# Mutating a minibinder against a DsrE/DsrF-like protein

The target is a DsrE/DsrF-like family protein from Picrophilus torridus.

Target sequence: MDRLLIIIVSGDKERAMLGMNFAMHTTIDTKLVLFGPSENLVTEDDDARNMASKLIENGIITTACINYVKDKPAESKLREMRIVLEPVGKIISDYIKDGYVPVTF

Starting binder: SDDDDDEDEKIFVSLAASLKREFDGNKDEFDISIELWRRLSPTQKRIARQIIKELKEQGVSPKVIFMVIVNMLKTVANANQ

Computed backbone of the complex, before any changes:
């Protein structure tokens, strides 16, 4: 079974939205992790927030990295969006071990 | 042999070749990208091909598609270390 892990790092709206929009519409079994500047983007930009919320509702977004947003305004905003905040390095490694092919945006 | 019997490598090489003239100063990245593509497993190549197909269907430019695939290749290579 083909499995894809999308890792959205970029704080550039066009690049992050490309990855998130692909995750929403792809036929591949896909999970998505927010890791880095994208975490601020989804709390600050209406379009990115709306897309991330849809991905959360569909169970595609699993985690955002707590280490990047800890003690910053984005931390509470991400929790309000109901995104799980954990260190994502091990999470990414575990997905890869489970056969997920990683792609970074 | 897994060489050019397979459509997957032809798709990526064709994409990369169509953009080679536009990537002034990126010859080394192009060559590295082809080498990394050849190291992908059959599953990884199948997923890459599907990504290319779906991004094309969404109207994404060849340049952006190539950059997405290169990022995938680098991410996979780093995960194997």
């Amino acid at each position: 079974m083909d499995r894809l892990l999308i890792i959205i790092v970029s704080g550039d709206k066009e690049r992050a939205m490309l990855g998130m929009n692909f995750a929403m519409h792809t036929t591949i079994d896909t999970k998505l992790v927010l890791f880095g500047p994208s975490e601020n983007l989804v709390t600050e930009d209406d379009d990115a927030r709306n897309m991330a919320s849809k991905l959360i509702e569909n169970g595609i977004i699993t985690t955002a990295c707590i280490n990047y947003v800890k003690d910053k305004p984005a931390e509470s905003k991400l929790r309000e969006m109901r995104i799980v905040l954990e260190p994502v390095g091990k999470i990414i490694s575990d997905y890869i071990k489970d056969g997920y092919v990683p792609v970074t945006f | 042999s897994d060489d050019d019997d397979d459509e997957d490598e032809k798709i990526f090489v064709s994409l990369a070749a169509s953009l080679k003239r536009e990537f002034d100063g990126n010859k080394d990245e192009f060559d590295i990208s082809i080498e990394l593509w050849r190291r992908l497993s059959p599953t990884q190549k199948r997923i890459a091909r599907q990504i290319i197909k779906e991004l094309k269907e969404q109207g994404v430019s060849p340049k952006v598609i190539f950059m997405v695939i290169v990022n995938m290749l680098k991410t996979v290579a780093n995960a194997n270390q």

None of these binders was made or assayed, so all structures and binding effects are computed predictions.

## E54->M + L55->K + A79->S

The binder's E54 rests against target F22 and T26 and hydrogen-bonds to T26 and T27. Binder L55 also touches F22, and A79 meets target I96. The candidate is expected to be a much weaker binder. It has no reliable placement, perhaps because it removes hydrogen bonds while putting a charge beside an aromatic ring.

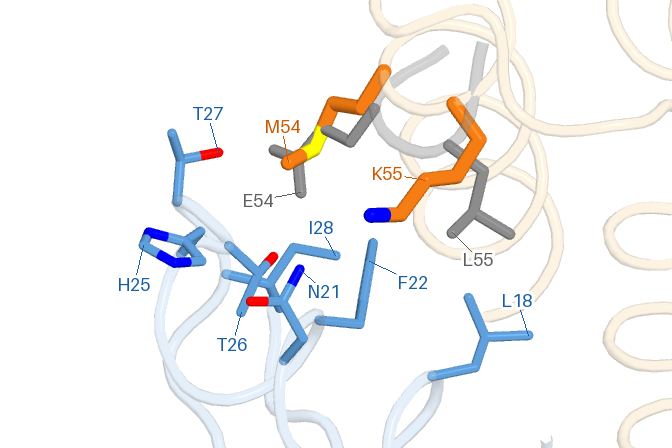
E54->M and L55->K, laid onto the earlier pose near target F22, T26 and T27, with old side chains gray, new ones orange and target residues blue. Each close-up shows one of several predicted models, with close polar atoms joined by dashes; the discussion ignores those that don't recur across predictions.

## E54->Y + M72->L

Tyrosine replaces the glutamate bonded to target T26 and T27, and leucine replaces a methionine touching target V103. Predicted affinity is lower. The binder shifts, Y54 turns to target L18, N21 and F22, and L72 only grazes the target. The new contacts apparently do not repay the loss of the threonine bonds and of packing by binder I51, L55 and V68.

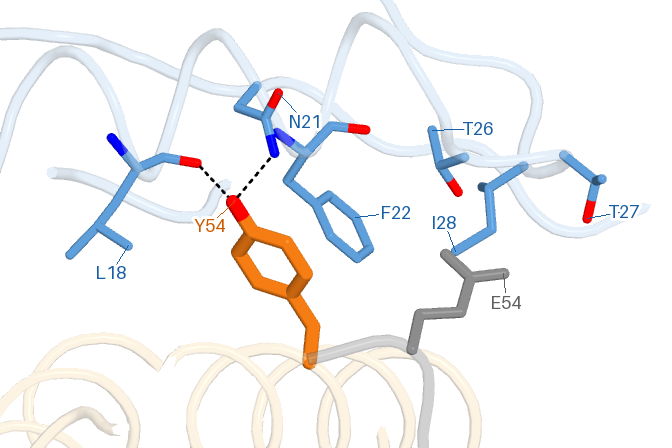
E54->Y near target L18, N21, F22, T26 and T27.

## R46->H + I51->V + E54->I

Binder R46 forms a salt bridge with target D2, I51 lies against target L4 and F22, and E54 holds the two threonines. Predicted binding is far weaker. No dependable complex emerges, plausibly because two polar anchors and some nonpolar bulk disappear together.

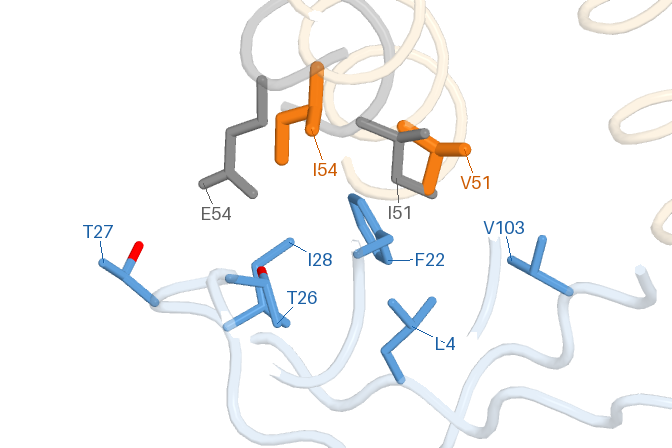
E54->I and I51->V near target L4, F22, T26 and T27.

## Q50->K + M72->L

Binder Q50 hydrogen-bonds to target T27 and touches I28, while M72 meets target V103. This candidate is expected to be a stronger binder and becomes the current lead, carrying both mutations forward. K50 keeps the I28 contact and trades the hydrogen bond for a salt bridge with target D2, while L72 covers both V101 and V103. A second positive charge by the aspartate and a leucine between two valines could each contribute.

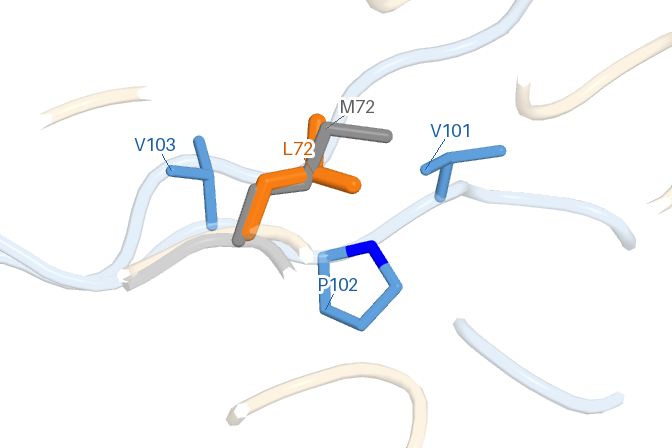
M72->L beside target V101, P102 and V103.

## V64->N + V68->I

In the current lead, V64 brushes target L18 and V68 sits against target F105. The pair is expected to hurt binding. I68 reaches both L18 and F105, but N64 makes no lasting contact. A polar amide may be poorly suited to this nonpolar edge.

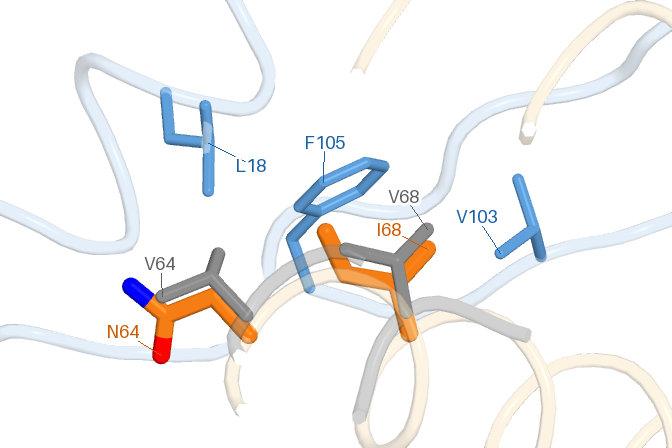
V68->I and V64->N near target L18 and F105.

## K53->D + E54->I + L55->G

Binder K53 has no persistent partner, whereas E54 bonds to target T26 and T27 and L55 contacts target F22. Predicted affinity is much lower. I54 meets target N21 and F22, G55 merely skims L18, and the binder moves, breaking the salt bridge from its R46 to target D2. Glycine removes a packing side chain and may also loosen the helix.

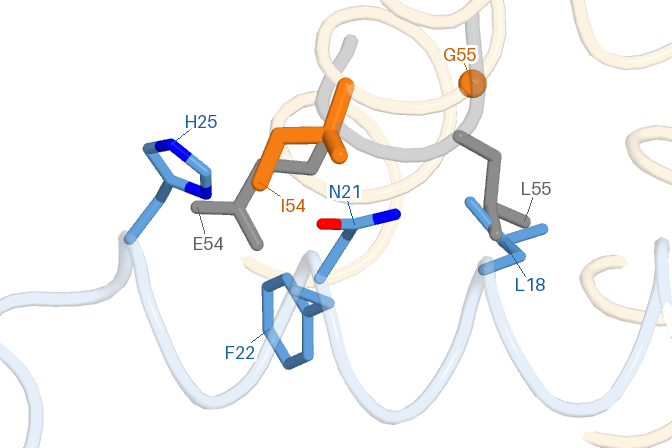
E54->I and L55->G near target L18, N21 and F22, with the old binder laid onto the new pose.

## I51->W + T75->S

Binder I51 touches target L4 and F22, and T75 lies against target P102 while hydrogen-bonding to T104. The combination is predicted to be very harmful, and the model cannot settle on a complex. Tryptophan may be too large for its site, while serine keeps a hydroxyl but lacks threonine's methyl group for packing.

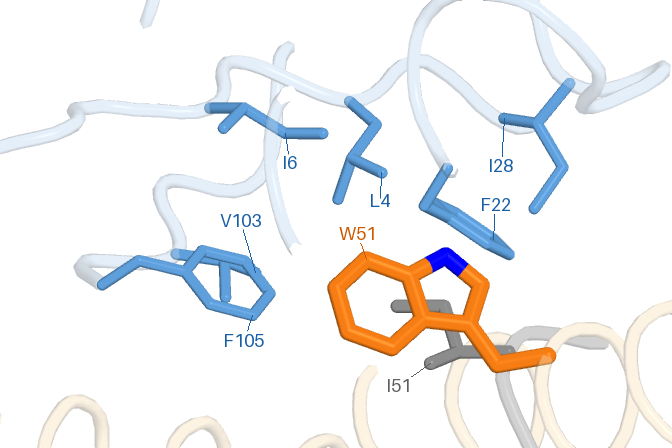
I51->W among target L4, I6, F22, I28, V103 and F105.

## I47->V + V68->I

Binder I47 contacts target D2 and V101, and V68 contacts target F105. These mutations are predicted to be harmless but bring no clear gain, so the current lead stays. Both new residues keep the same partners, suggesting that these sites tolerate one carbon more or less in a branched nonpolar side chain.

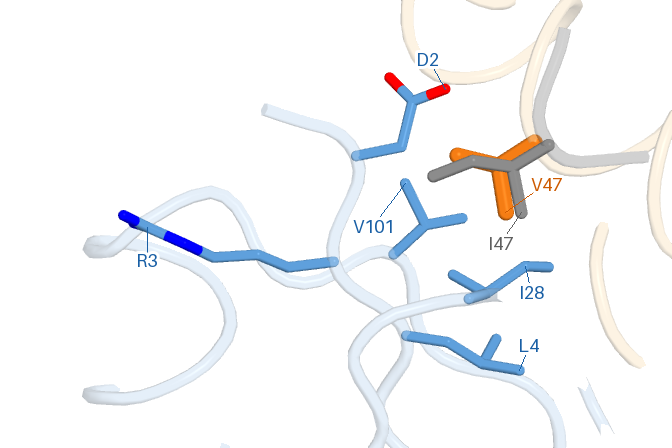
I47->V near target D2, L4 and V101.

## I11->K + E54->I

I11, in the binder's first helix, has no regular target contact, while E54 bonds to target T26 and T27. The result is expected to be a far weaker binder. Its position on the target is uncertain. Isoleucine cannot make the glutamate's hydrogen bonds, and K11 might also disturb the binder's own fold.

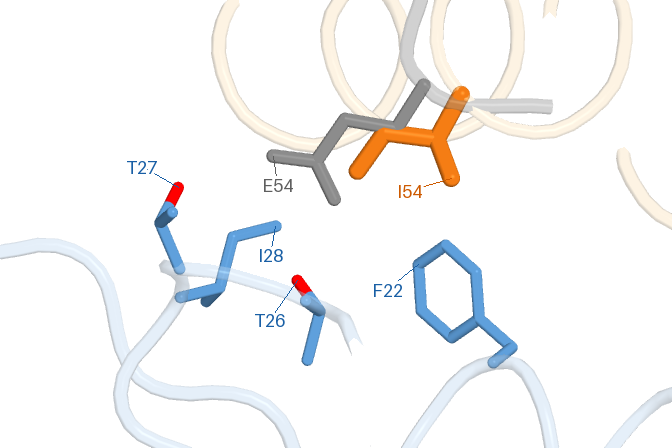
E54->I near target F22, T26, T27 and I28.

## R46->K + L55->I

Binder R46 pairs with target D2, and L55 leans on target F22. Predicted binding is much weaker. No trustworthy pose is available to explain why such conservative changes cost so much. Lysine's shorter reach or isoleucine's branching near the backbone could matter.

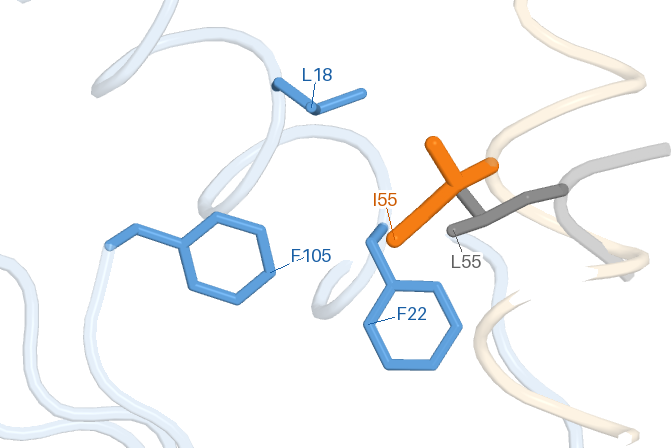
L55->I near target L18, F22 and F105.

## I47->E + V68->S + T75->L

Binder I47 touches target D2 and V101, V68 meets F105, and T75 engages P102 and T104. Together the mutations are expected to hurt badly. The binding mode is unresolved, but each is chemically suspect: glutamate brings negative charge toward an aspartate, serine offers little to a phenyl ring, and leucine has no hydroxyl for target T104.

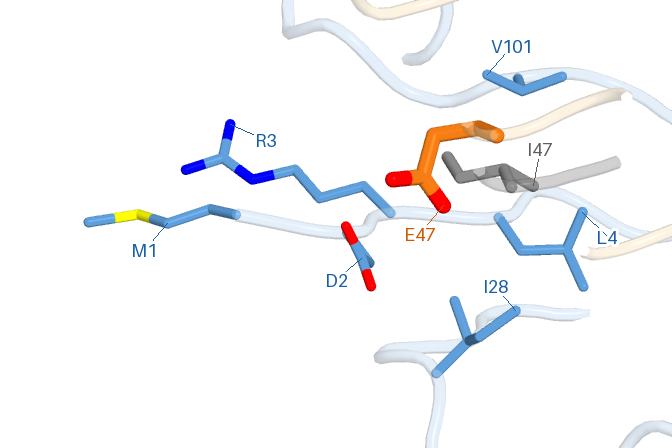
I47->E near target D2, L4 and V101.

## R46->H + N71->L + T75->F

Binder R46 bridges to target D2, N71 hydrogen-bonds to the backbone of target T104, and T75 bonds to that same residue. Predicted affinity falls steeply, with no credible docking. Histidine is short and mostly uncharged, and the two nonpolar replacements probably leave T104 without its hydrogen-bond partners.

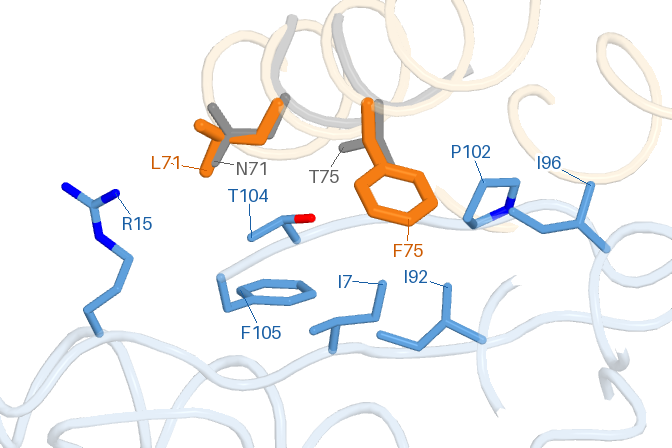
T75->F and N71->L, laid onto the earlier pose near target I96, P102, T104 and F105.

## I47->V + Q58->M + V60->L

Binder I47 contacts target D2 and V101. Q58 only skims target N21, F22 and H25, and V60, in a binder loop, brushes target L18. The set is predicted to be helpful, and the new current lead keeps all three mutations.

V47 and L60 have much the same contacts as their predecessors, while M58 settles against target F22. Binder M67 loses a contact with target R15. Flexible, nonpolar methionine on the aromatic ring is a plausible source of the gain, though no candidate isolates it.

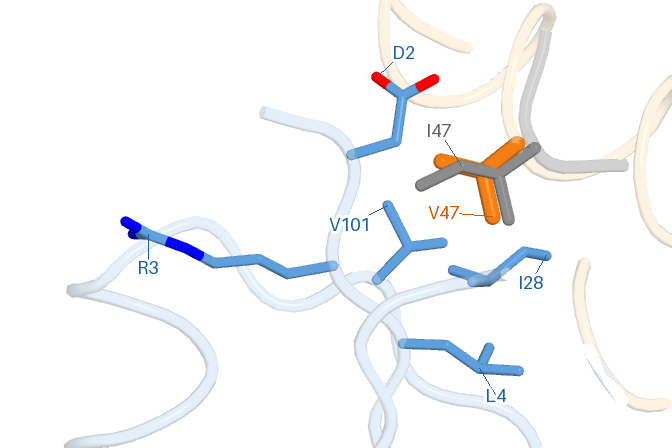
I47->V beside target D2, L4, I28 and V101.

## W37->F + E54->I + V68->I

Binder W37 makes no sustained target contact, E54 bonds to target T26 and T27, and V68 touches target F105. Against the current lead, predicted binding is far weaker. I54 still touches F22 and T26, and I68 keeps F105, but the glutamate's hydrogen bonds are gone. Binder I51 and T75 also lose contacts, and small gains at M58 and L60 apparently cannot compensate.

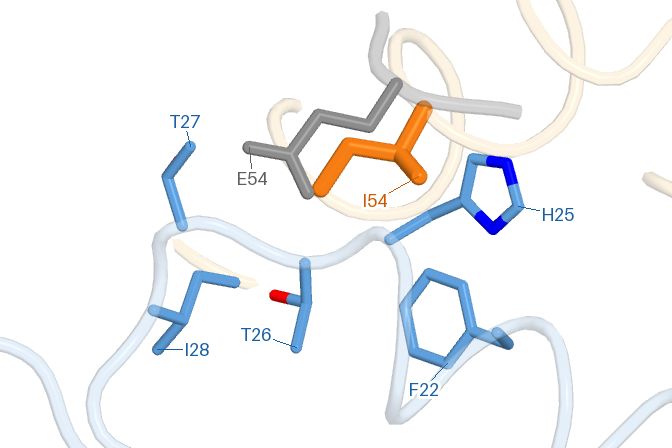
E54->I near target F22, H25, T26 and T27.

## F23->D + M67->I + N78->A

None of these three binder residues is in steady contact with the target. Predicted affinity is essentially unchanged, and the mutations are not retained. The replacements also stay clear of the target, which probably explains the lack of effect.

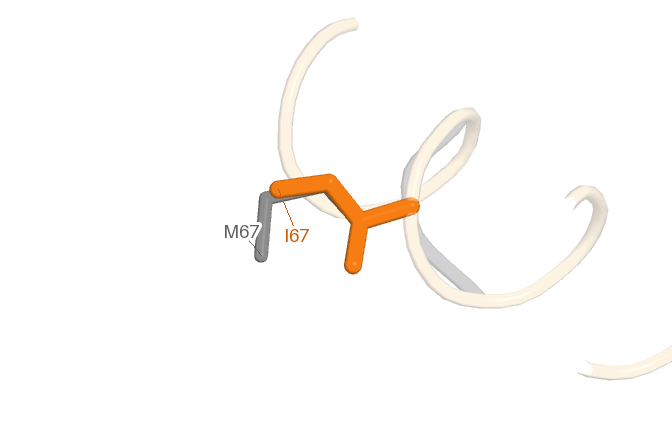
M67->I, with no target residue near enough to be drawn.

## E54->I + V68->I + Q81->N

Binder E54 bonds to the target's threonine pair, V68 meets target F105, and the terminal Q81 has no fixed partner. This candidate is expected to be a much weaker binder and cannot be placed with confidence. Since V68->I was tolerated alongside I47->V, losing the glutamate is the likeliest cause.

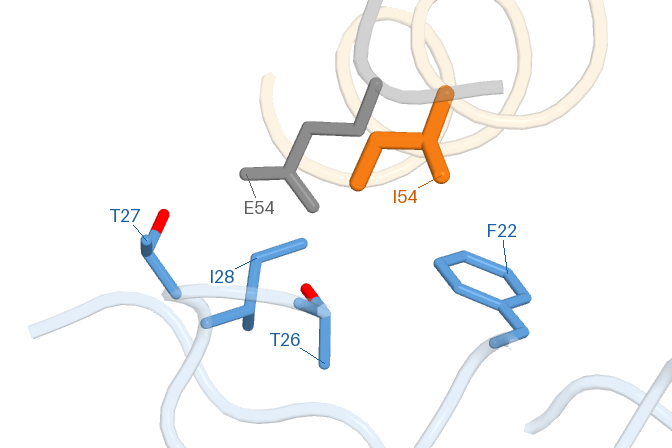
E54->I beside target F22, T26, T27 and I28.

## E54->I + V64->N

Binder E54 hydrogen-bonds to target T26 and T27, and V64 lightly touches target L18. Predicted affinity is lower. I54 nestles against target F22, T26 and I28, and binder M58 and L60 gain contacts, while N64 has no stable partner. Added packing again seems unable to replace the hydrogen bonds, though N64 may share the blame.

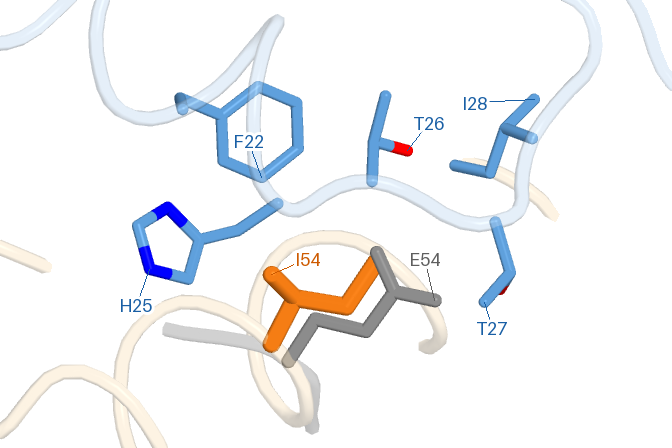
E54->I among target F22, H25, T26, T27 and I28.

## What the target asks of a binder

The best design carries I47->V + Q50->K + Q58->M + V60->L + M72->L. Its modelled interface is confident, and it is expected to be a much stronger binder than the starting design.

Final binder: SDDDDDEDEKIFVSLAASLKREFDGNKDEFDISIELWRRLSPTQKRVARKIIKELKEMGLSPKVIFMVIVNLLKTVANANQ

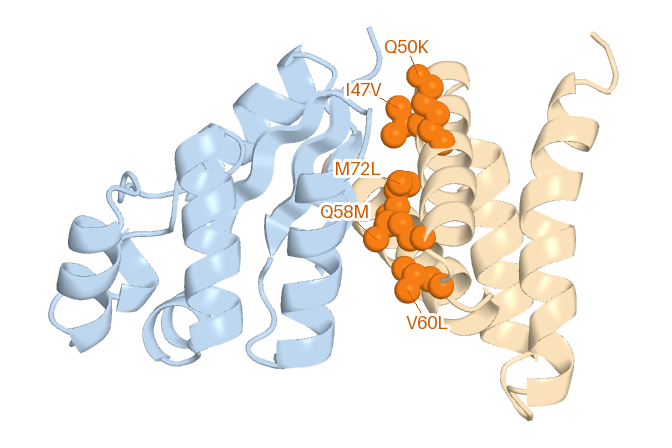
The whole final complex, with the target pale blue, the binder pale orange and the side chains that differ from the start as orange spheres.

The predictions favor an interface built on the binder's third and fourth helices, with three polar anchors. Binder R46 and K50 supply positive charge to target D2. Binder E54 hydrogen-bonds to target T26 and T27, and every candidate replacing it has weaker predicted binding, although none changes it alone. Binder N71 and T75 provide small polar side chains for target T104.

Between these anchors, the predictions favor medium-sized nonpolar residues. Binder I51, L55 and M58 gather around target F22, valine or isoleucine at 47 and 68 meets target V101 and F105 respectively, and L72 and V76 cover the target strand from V101 to V103.

As far as these combined mutations can show, the changes to avoid are nonpolar substitutes for the anchors, shorter residues at binder position 46, negative charge near target D2, and polar residues at binder positions 64 and 68. The predictions also favor leaving the size and shape of the binder's I51 and L55 as they are.